A binder for this site on the BD-FAE-like domain-containing protein from Micrococcales faced a mixed chemical problem. It had to cover a patch of aromatic rings and glycine backbone while also accommodating the aspartates and arginines around it.

Target sequence: MTDLLDLVAREPDAVLRYGAAPQQIADRYAARPPGRGPVVLVHGGFWRARWDRTHLRPLAAALADRGYDVLLPEYRRVGDPGGGWPGTGADVVALVAALPALVGAAPRTTLVGHSAGGHLALWSQAAHPSPHIGAVVALAGVADLRAAADLHLSDDAVLELLGDHPLAPADPLQLPAPPMPVTLMHGTDDSDVPPALGRAYAARHPRARLIELAGTDHFDLVDPRTPAFDTLLTLLP

Starting nanobody (VHH): QLQLVESGGGLVQAGGSMRLSCAASRNIRSILMGWHRQAPGKQRELVAKIFLRNKEYADSVKGRFTISRDNTKNTVYLQMNSLKVEDTAVYYCAASGYSTSEDYWGQGTQVTVSS

In silico complex, binder last:
């Protein structure tokens, strides 16, 4: 089958603003057909400015085509003015706080994060839980920042993110579990974020669900043409 | 280390077409691949980039140039149509890994568009 739709993601239906900084925006993909709950999709890129939200537009559009009202936020990243810690985390908190204005007060939203975005999704709801979030899904999330730092992932991206800020308050593994349901999805063939990080999180937080997908790499998890997409759909309302 | 080798450049008449290739020394599926160019006396500029299924183009080439990739050959392509004299430049392949802070560059291939 050709994947012409996957080669060129359709444009978002709108670009919404949740703050004054240029990065405090979100793409909106309206549900088609309407009737399923909202999804916030937080992109990765090891928190660095060179990786923006646009590589997840195909996934956002595919979710919207399945009836989800999708927000794909940008956030300030390492390299942006005000990016890094705590600004990068604060932007995800601010986006979640703005949800009633952006998508309405109810129903509760599923917060989905990929890679570094999975870290931000888990962290934001552990440190700043919101009544607007009904579930968190981390796709290959950097859920154990201590391990990520010890492994020097992405040329010490954790140290670059934190600067002089302490690691433990930013580390989903060390924080109490978020109060809403948490699911981790991870590919066994992931060479960017080892599946061991998800396993460590699930061991520390036994109420979290861990789903490991055999033969699946870091980017299969965000490719709507792979079986990972069907698995993700089972985790949404 | 990632090595990049460009090929396919040369002389072409205005209005013509040309395809550049960039062969990578390892798998490129998770690599941001791009084409940049540097015209005489000018700064190097981004022409096109591709990551996964997302493609972006400089305004000056939209509608005329297409970036594509073949992951089985670890190769990225730049199809250049409707070429203009202003497209004359050395074209460089560039790569950025998702999990690295470093960029990698090829040695470049000359494209010359004659009137």
């Amino acid at each position: 089958m050709t994947d012409l739709l996957d080669l060129v993601a359709r444009e978002p239906d709108a670009v919404l603003r949740y703050g004054a900084a240029p990065q405090q925006i979100a793409d909106r993909y309206a549900a088609r057909p309407p009737g399923r709950g909202p999804v916030v999709l937080v992109h990765g890129g090891f928190w660095r400015a060179r990786w923006d939200r646009t590589h997840l537009r195909p996934l956002a559009a595919a979710l919207a085509d399945r009836g989800y009202d999708v927000l794909l936020p940008e956030y300030r990243r390492v390299g942006d003015p005000g990016g890094g810690w705590p600004g990068t985390g604060a932007d995800v908190v601010a986006l979640v706080a703005a949800l009633p204005a952006l998508v309405g007060a109810a129903p509760r939203t599923t917060l989905v994060g990929h890679s570094a975005g999975g870290h931000l999704a888990l962290w934001s709801q552990a440190a700043h839980p919101s009544p607007h979030i009904g579930a968190v899904v981390a796709l290959a999330g950097v859920a154990d920042l201590r391990a990520a730092a010890d492994l020097h992932l992405s040329d010490d991206a954790v140290l670059e993110l934190l600067g002089d800020h302490p690691l433990a308050p930013a580390d989903p593994l060390q924080l109490p579990a978020p109060p809403m349901p948490v699911t981790l999805m991870h590919g066994t063939d992931d060479s960017d974020v080892p599946p061991a990080l998800g396993r460590a999180y699930a061991a520390r937080h036994p109420r979290a669900r861990l789903i490991e997908l055999a033969g699946t790499d870091h980017f299969d998890l965000v490719d709507p043409r792979t079986p990972a997409f069907d698995t993700l759909l089972t985790l949404l309302p | 280390q990632l090595q990049l080798v460009e090929s396919g450049g040369g002389l072409v008449q205005a209005g013509g077409s040309m395809r550049l290739s960039c062969a990578a020394s390892r798998n490129i599926r998770s690599i941001l691949m791009g084409w940049h160019r540097q015209a005489p006396g000018k700064q190097r500029e981004l022409v096109a980039k591709i990551f996964l299924r997302n493609k972006e183009y400089a305004d000056s080439v939209k509608g005329r140039f297409t970036i594509s990739r073949d992951n089985t050959k670890n190769t990225v392509y730049l199809q250049m149509n409707s070429l203009k004299v202003e497209d004359t430049a050395v074209y460089y392949c560039a790569a950025s890994g998702y999990s690295t802070s470093e960029d990698y560059w090829g040695q470049g291939t000359q494209v010359t568009v004659s009137s």

All structures and changes in binding described here were computed from modelled interfaces, not measured. Numbering runs sequentially along each chain, without an antibody scheme.

At the start, the binder's F51 (CDR2) and Y98 (CDR3) both lay against target W51 and F219, while its D103 paired with target R50. Each round was compared with the baseline, the best design up to that point.

Round 1 made R53S in CDR2, and predicted binding was stronger. The arginine had formed a salt bridge with target D223 and touched D6, P224 and R225, whereas serine rested on target L7. Binder T100 also gained a hydrogen bond to target D155. Removing a positive charge beside target R225 may have outweighed the lost salt bridge. R53S entered the baseline.

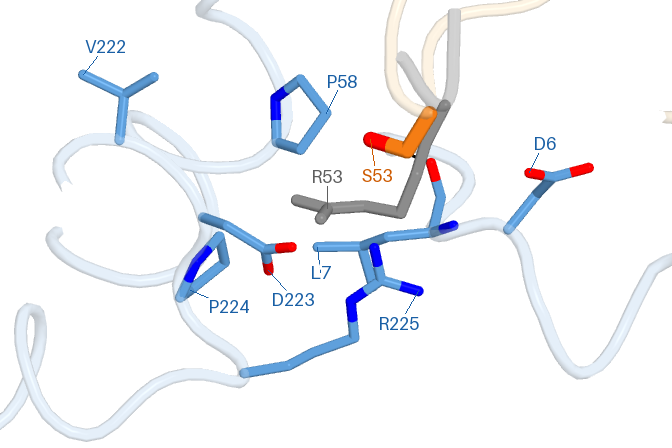
R53S near target L7, D223 and R225, with the old side chain gray, the new one orange and target residues blue. Only one of the repeated predictions is pictured each time, with dashes for its possible hydrogen bonds; a bond that most other predictions lack is treated as absent in the text.

Round 2 tried Y98F/S101R in CDR3, leaving predicted binding about the same. Phenylalanine kept most of the tyrosine's packing but lost target H218 and the hydrogen bond to the G45 backbone. Arginine gave up a backbone hydrogen bond to target R50 and paired with E160, though close to the positive R48. Gains and losses may have cancelled, and neither mutation was kept.

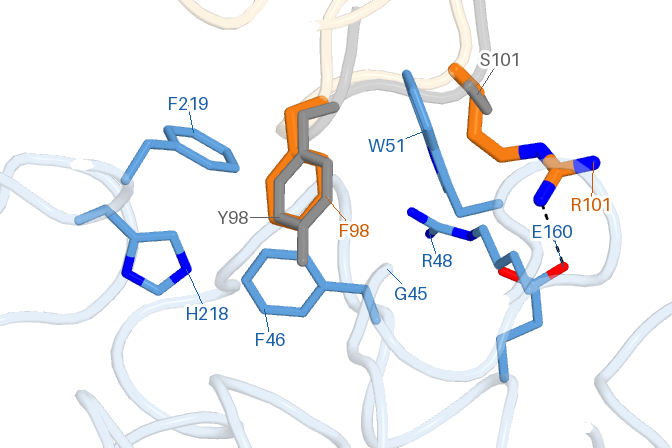
Y98F/S101R with target G45, R48, E160 and H218.

In round 3, L52W/S99K gave a far poorer predicted binder. Binder L52 in CDR2 had lain against target H55 and F219, and S99 in CDR3 had hydrogen-bonded to target D192. The variant could not be placed reliably, so there were no new contacts to interpret. Either larger side chain might have crowded the interface, and the baseline stood.

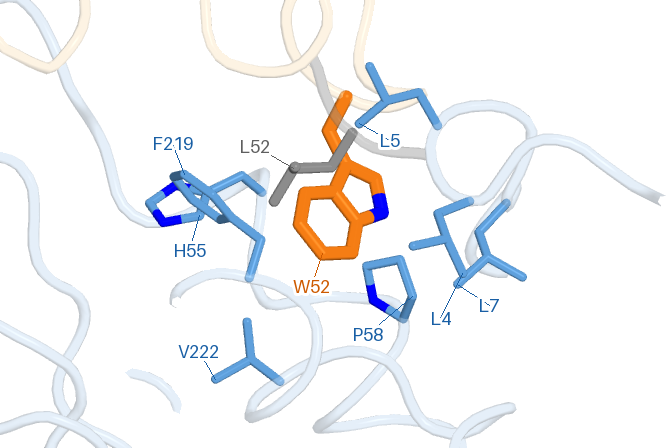
L52W with target L7, H55 and F219.

With Y98W/T100S in round 4, the nanobody was predicted to bind more tightly. Tryptophan lost the hydrogen bond to target G45 but retained the tyrosine's packing, extended it to G44, H55 and D192, and hydrogen-bonded to H218. Serine preserved the bond to target D155, and both new residues made backbone hydrogen bonds to target S154. The larger ring plausibly filled the site better, although its effect was not isolated. Both mutations were carried forward.

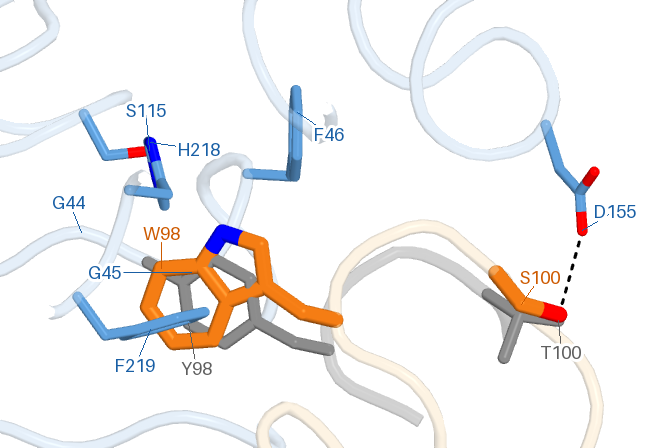
Y98W/T100S with target G44, G45, F46, D155 and H218.

Round 5 combined N54A/G97P, in CDR2 and CDR3, and produced a better predicted binder. Alanine stayed against target T54 and H55 without the asparagine's hydrogen bond to T54. Glycine had only grazed target R50 and W51, and proline only grazed W51. These contacts did not explain the gain, though proline may have stiffened the loop beside binder W98. The pair joined the baseline.

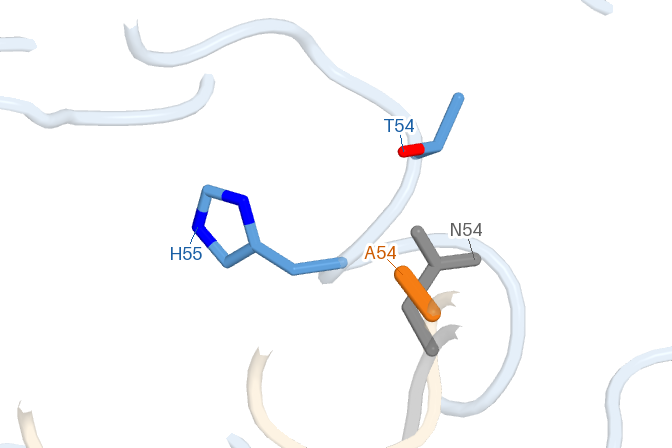
N54A beside target T54 and H55.

Round 6, S96A/E102D in CDR3, made no clear difference to predicted binding. Alanine still touched target R50 but could not supply the serine's hydrogen bond. Shortening the acid at binder position 102 left a negative charge near target D155, as before. The baseline did not change.

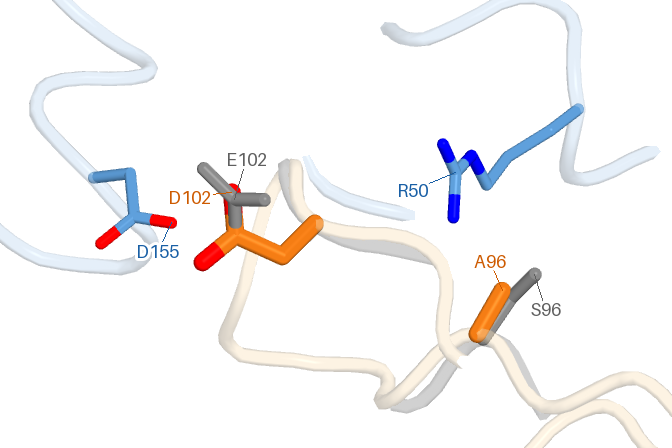
S96A/E102D with target R50 and D155.

Round 7 introduced F51H in CDR2, and predicted binding was much weaker. Phenylalanine had contacted target W51, H55 and F219, while histidine no longer reached F219. The smaller, more polar ring was probably a poor match for this aromatic surface, and phenylalanine stayed.

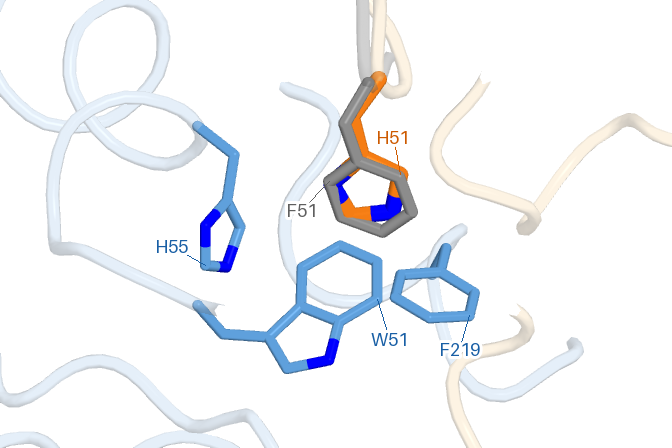
F51H among target W51, H55 and F219.

The S96Y variant of round 8 was predicted to bind about as tightly as the baseline. Tyrosine lay against target R50 without the serine's hydrogen bond, and binder S101 lost its backbone bond to the same arginine. Together with round 6, this suggested that the bond from position 96 was dispensable. The mutation was not adopted.

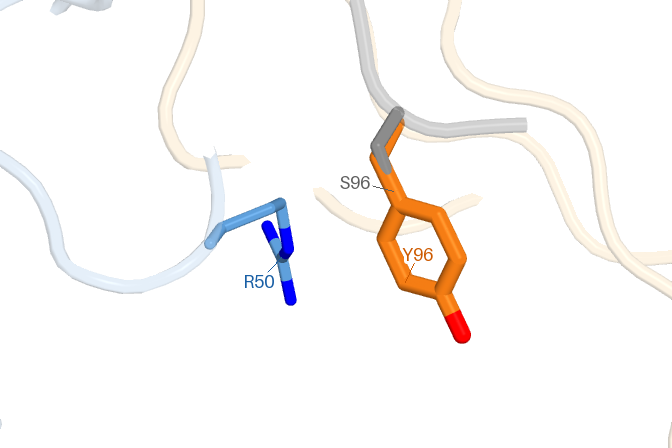
S96Y beside target R50.

In round 9, W98Q made the nanobody a poorer predicted binder. Glutamine kept the backbone hydrogen bond to target S154, but of the tryptophan's broad packing only target W51 remained. Hydrogen bonds from binder S53, S99 and S100 to target L7, D192 and S154, respectively, also disappeared. A slim polar side chain apparently could not replace the ring, so W98 was retained.

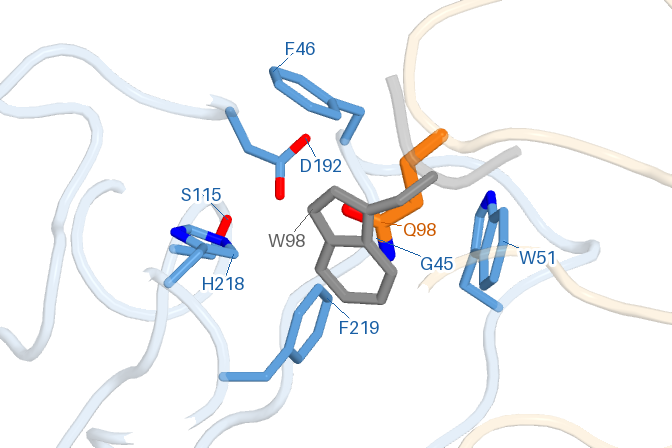
W98Q with target F46, W51, H218 and F219.

Round 10 placed W98E at the same position, and the variant was predicted to bind far more weakly. Glutamate touched target G45, F46 and W51, but lost the bond to H218 and brought its charge close to D192. Binder S99 also lost its hydrogen bond to that aspartate. Repulsion, added to the loss of the ring, could explain why glutamate fared worse than glutamine. It too was discarded.

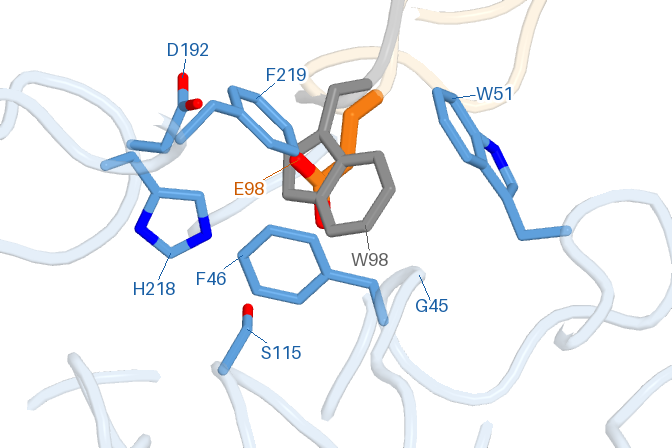
W98E with target G45, F46, W51 and D192.

After F51W/S101D in round 11, predicted binding was much weaker. The binder's new tryptophan met the same target residues as phenylalanine had, but binder W98 lost its hydrogen bond to target H218. Aspartate formed a salt bridge with target R48, yet sat near E160 and lacked the serine's side-chain bond to D155. Extra bulk, misplaced charge or both may have been responsible, and neither mutation was kept.

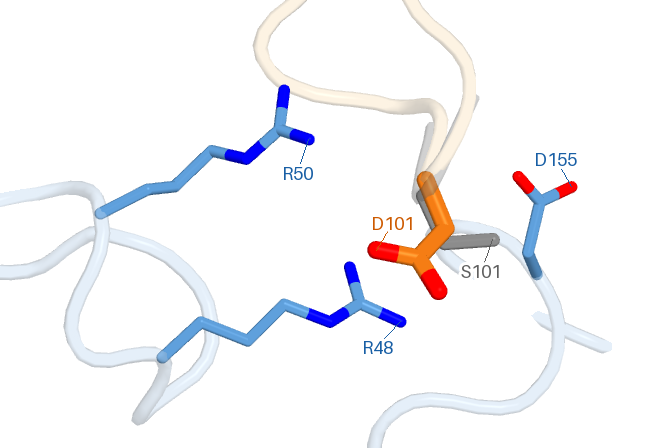
S101D with target R48, R50 and D155.

Round 12 paired L52T/S101Q and yielded a much poorer predicted binder. Threonine reached target F219 but no longer H55. Glutamine leaned on target R48 and kept the backbone bond to D155, losing the side-chain bond there and the backbone bond to R50. Binder W98 and S100 also lost their bonds to target S154. The cost could not be assigned to either mutation alone, and the baseline held.

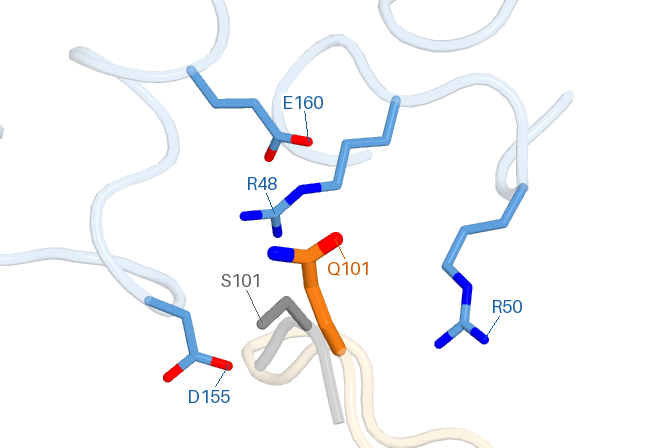
S101Q with target R48, R50, D155 and E160.

For L32T/S96G/D103E in round 13, predicted binding was far weaker. In the baseline, binder L32 in CDR1 touched target W51, while S96 and D103 held target R50 by a hydrogen bond and a salt bridge. No dependable arrangement emerged for the variant, leaving the cause unresolved. All three mutations were dropped.

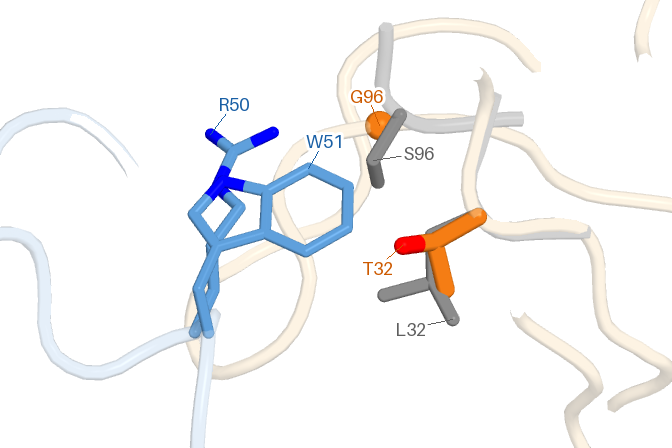
S96G and L32T near target R50 and W51, with the variant laid onto the earlier design's pose.

Round 14 tested F51S/S96M/W98K, which was predicted to bind much more weakly. The mutations removed the binder rings at 51 and 98, which had covered target W51, H55 and F219, along with the hydroxyl bonded to target R50. The modelled complex was too uncertain to show new contacts, but lost aromatic packing would be consistent with rounds 7, 9 and 10. The variant was set aside.

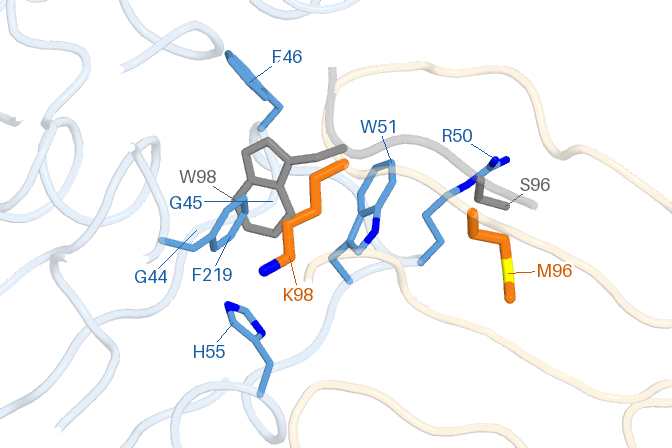
W98K and S96M with target F46, R50, W51 and F219.

Round 15 made S30Y/S53G/E56H, and predicted binding was stronger. In CDR1, tyrosine kept the contact with target F219 and added packing and a hydrogen bond to D217. In CDR2, glycine gave up the bond to the backbone of target L7, and histidine removed a negative charge near target D52 without making a steady contact. Binder N71 gained a hydrogen bond to target D6, while binder R29 lost its salt bridges to target D217 and D220, and W98 its backbone bond to target S154. Added packing and reduced repulsion may both have helped. All three mutations were kept.

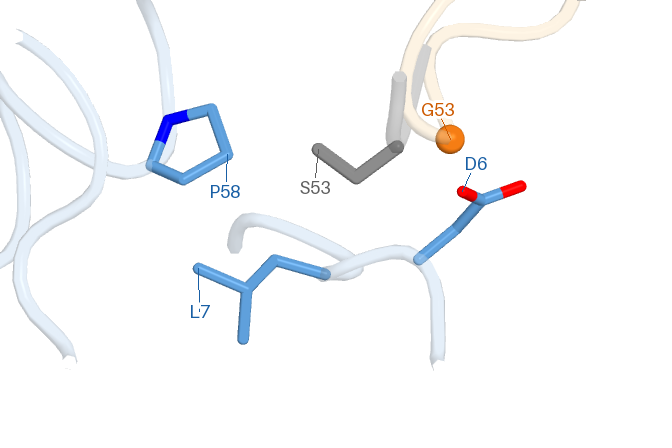
S53G near target D6, L7 and P58.

The best design overall differed from the start by S30Y/R53G/N54A/E56H/G97P/Y98W/T100S. It was a far better predicted binder than the starting nanobody, with a confidently modelled interface.

Final sequence: QLQLVESGGGLVQAGGSMRLSCAASRNIRYILMGWHRQAPGKQRELVAKIFLGAKHYADSVKGRFTISRDNTKNTVYLQMNSLKVEDTAVYYCAASPWSSSEDYWGQGTQVTVSS

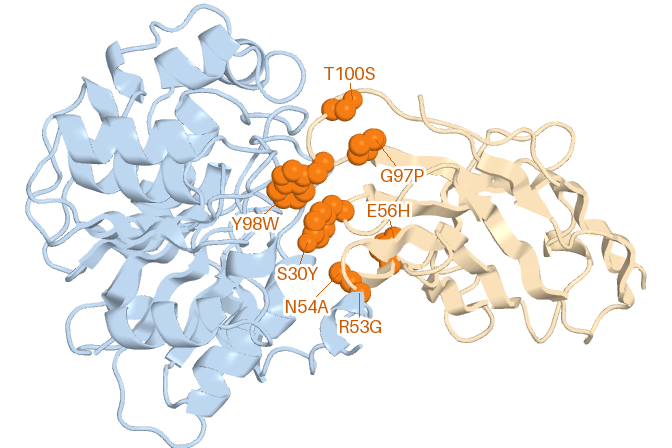
The whole final complex, with the target pale blue, the binder pale orange and side chains that differ from the start as orange spheres.

The predictions favored an aromatic core, with binder W98 spread across target G44, G45, F46, W51 and H218, and binder F51 against target W51, H55 and F219. Leucines at binder positions 32 and 52 flanked that core. Around it, the best design used small hydroxyl side chains at 99 to 101 for target D192 and D155, and an aspartate at 103 for target R50, though none of these was tested alone. Binder Y30, G53, A54, H56 and P97 were favored only as parts of combinations, and position 96 tolerated alanine or tyrosine.

The clearest things to avoid were glutamine or glutamate in place of the ring at binder position 98, and histidine at 51. The predictions also tended to favor removing like charges from the interface, such as a binder arginine beside target R225 or an acid beside target D52, and disfavored adding an acid beside target D192.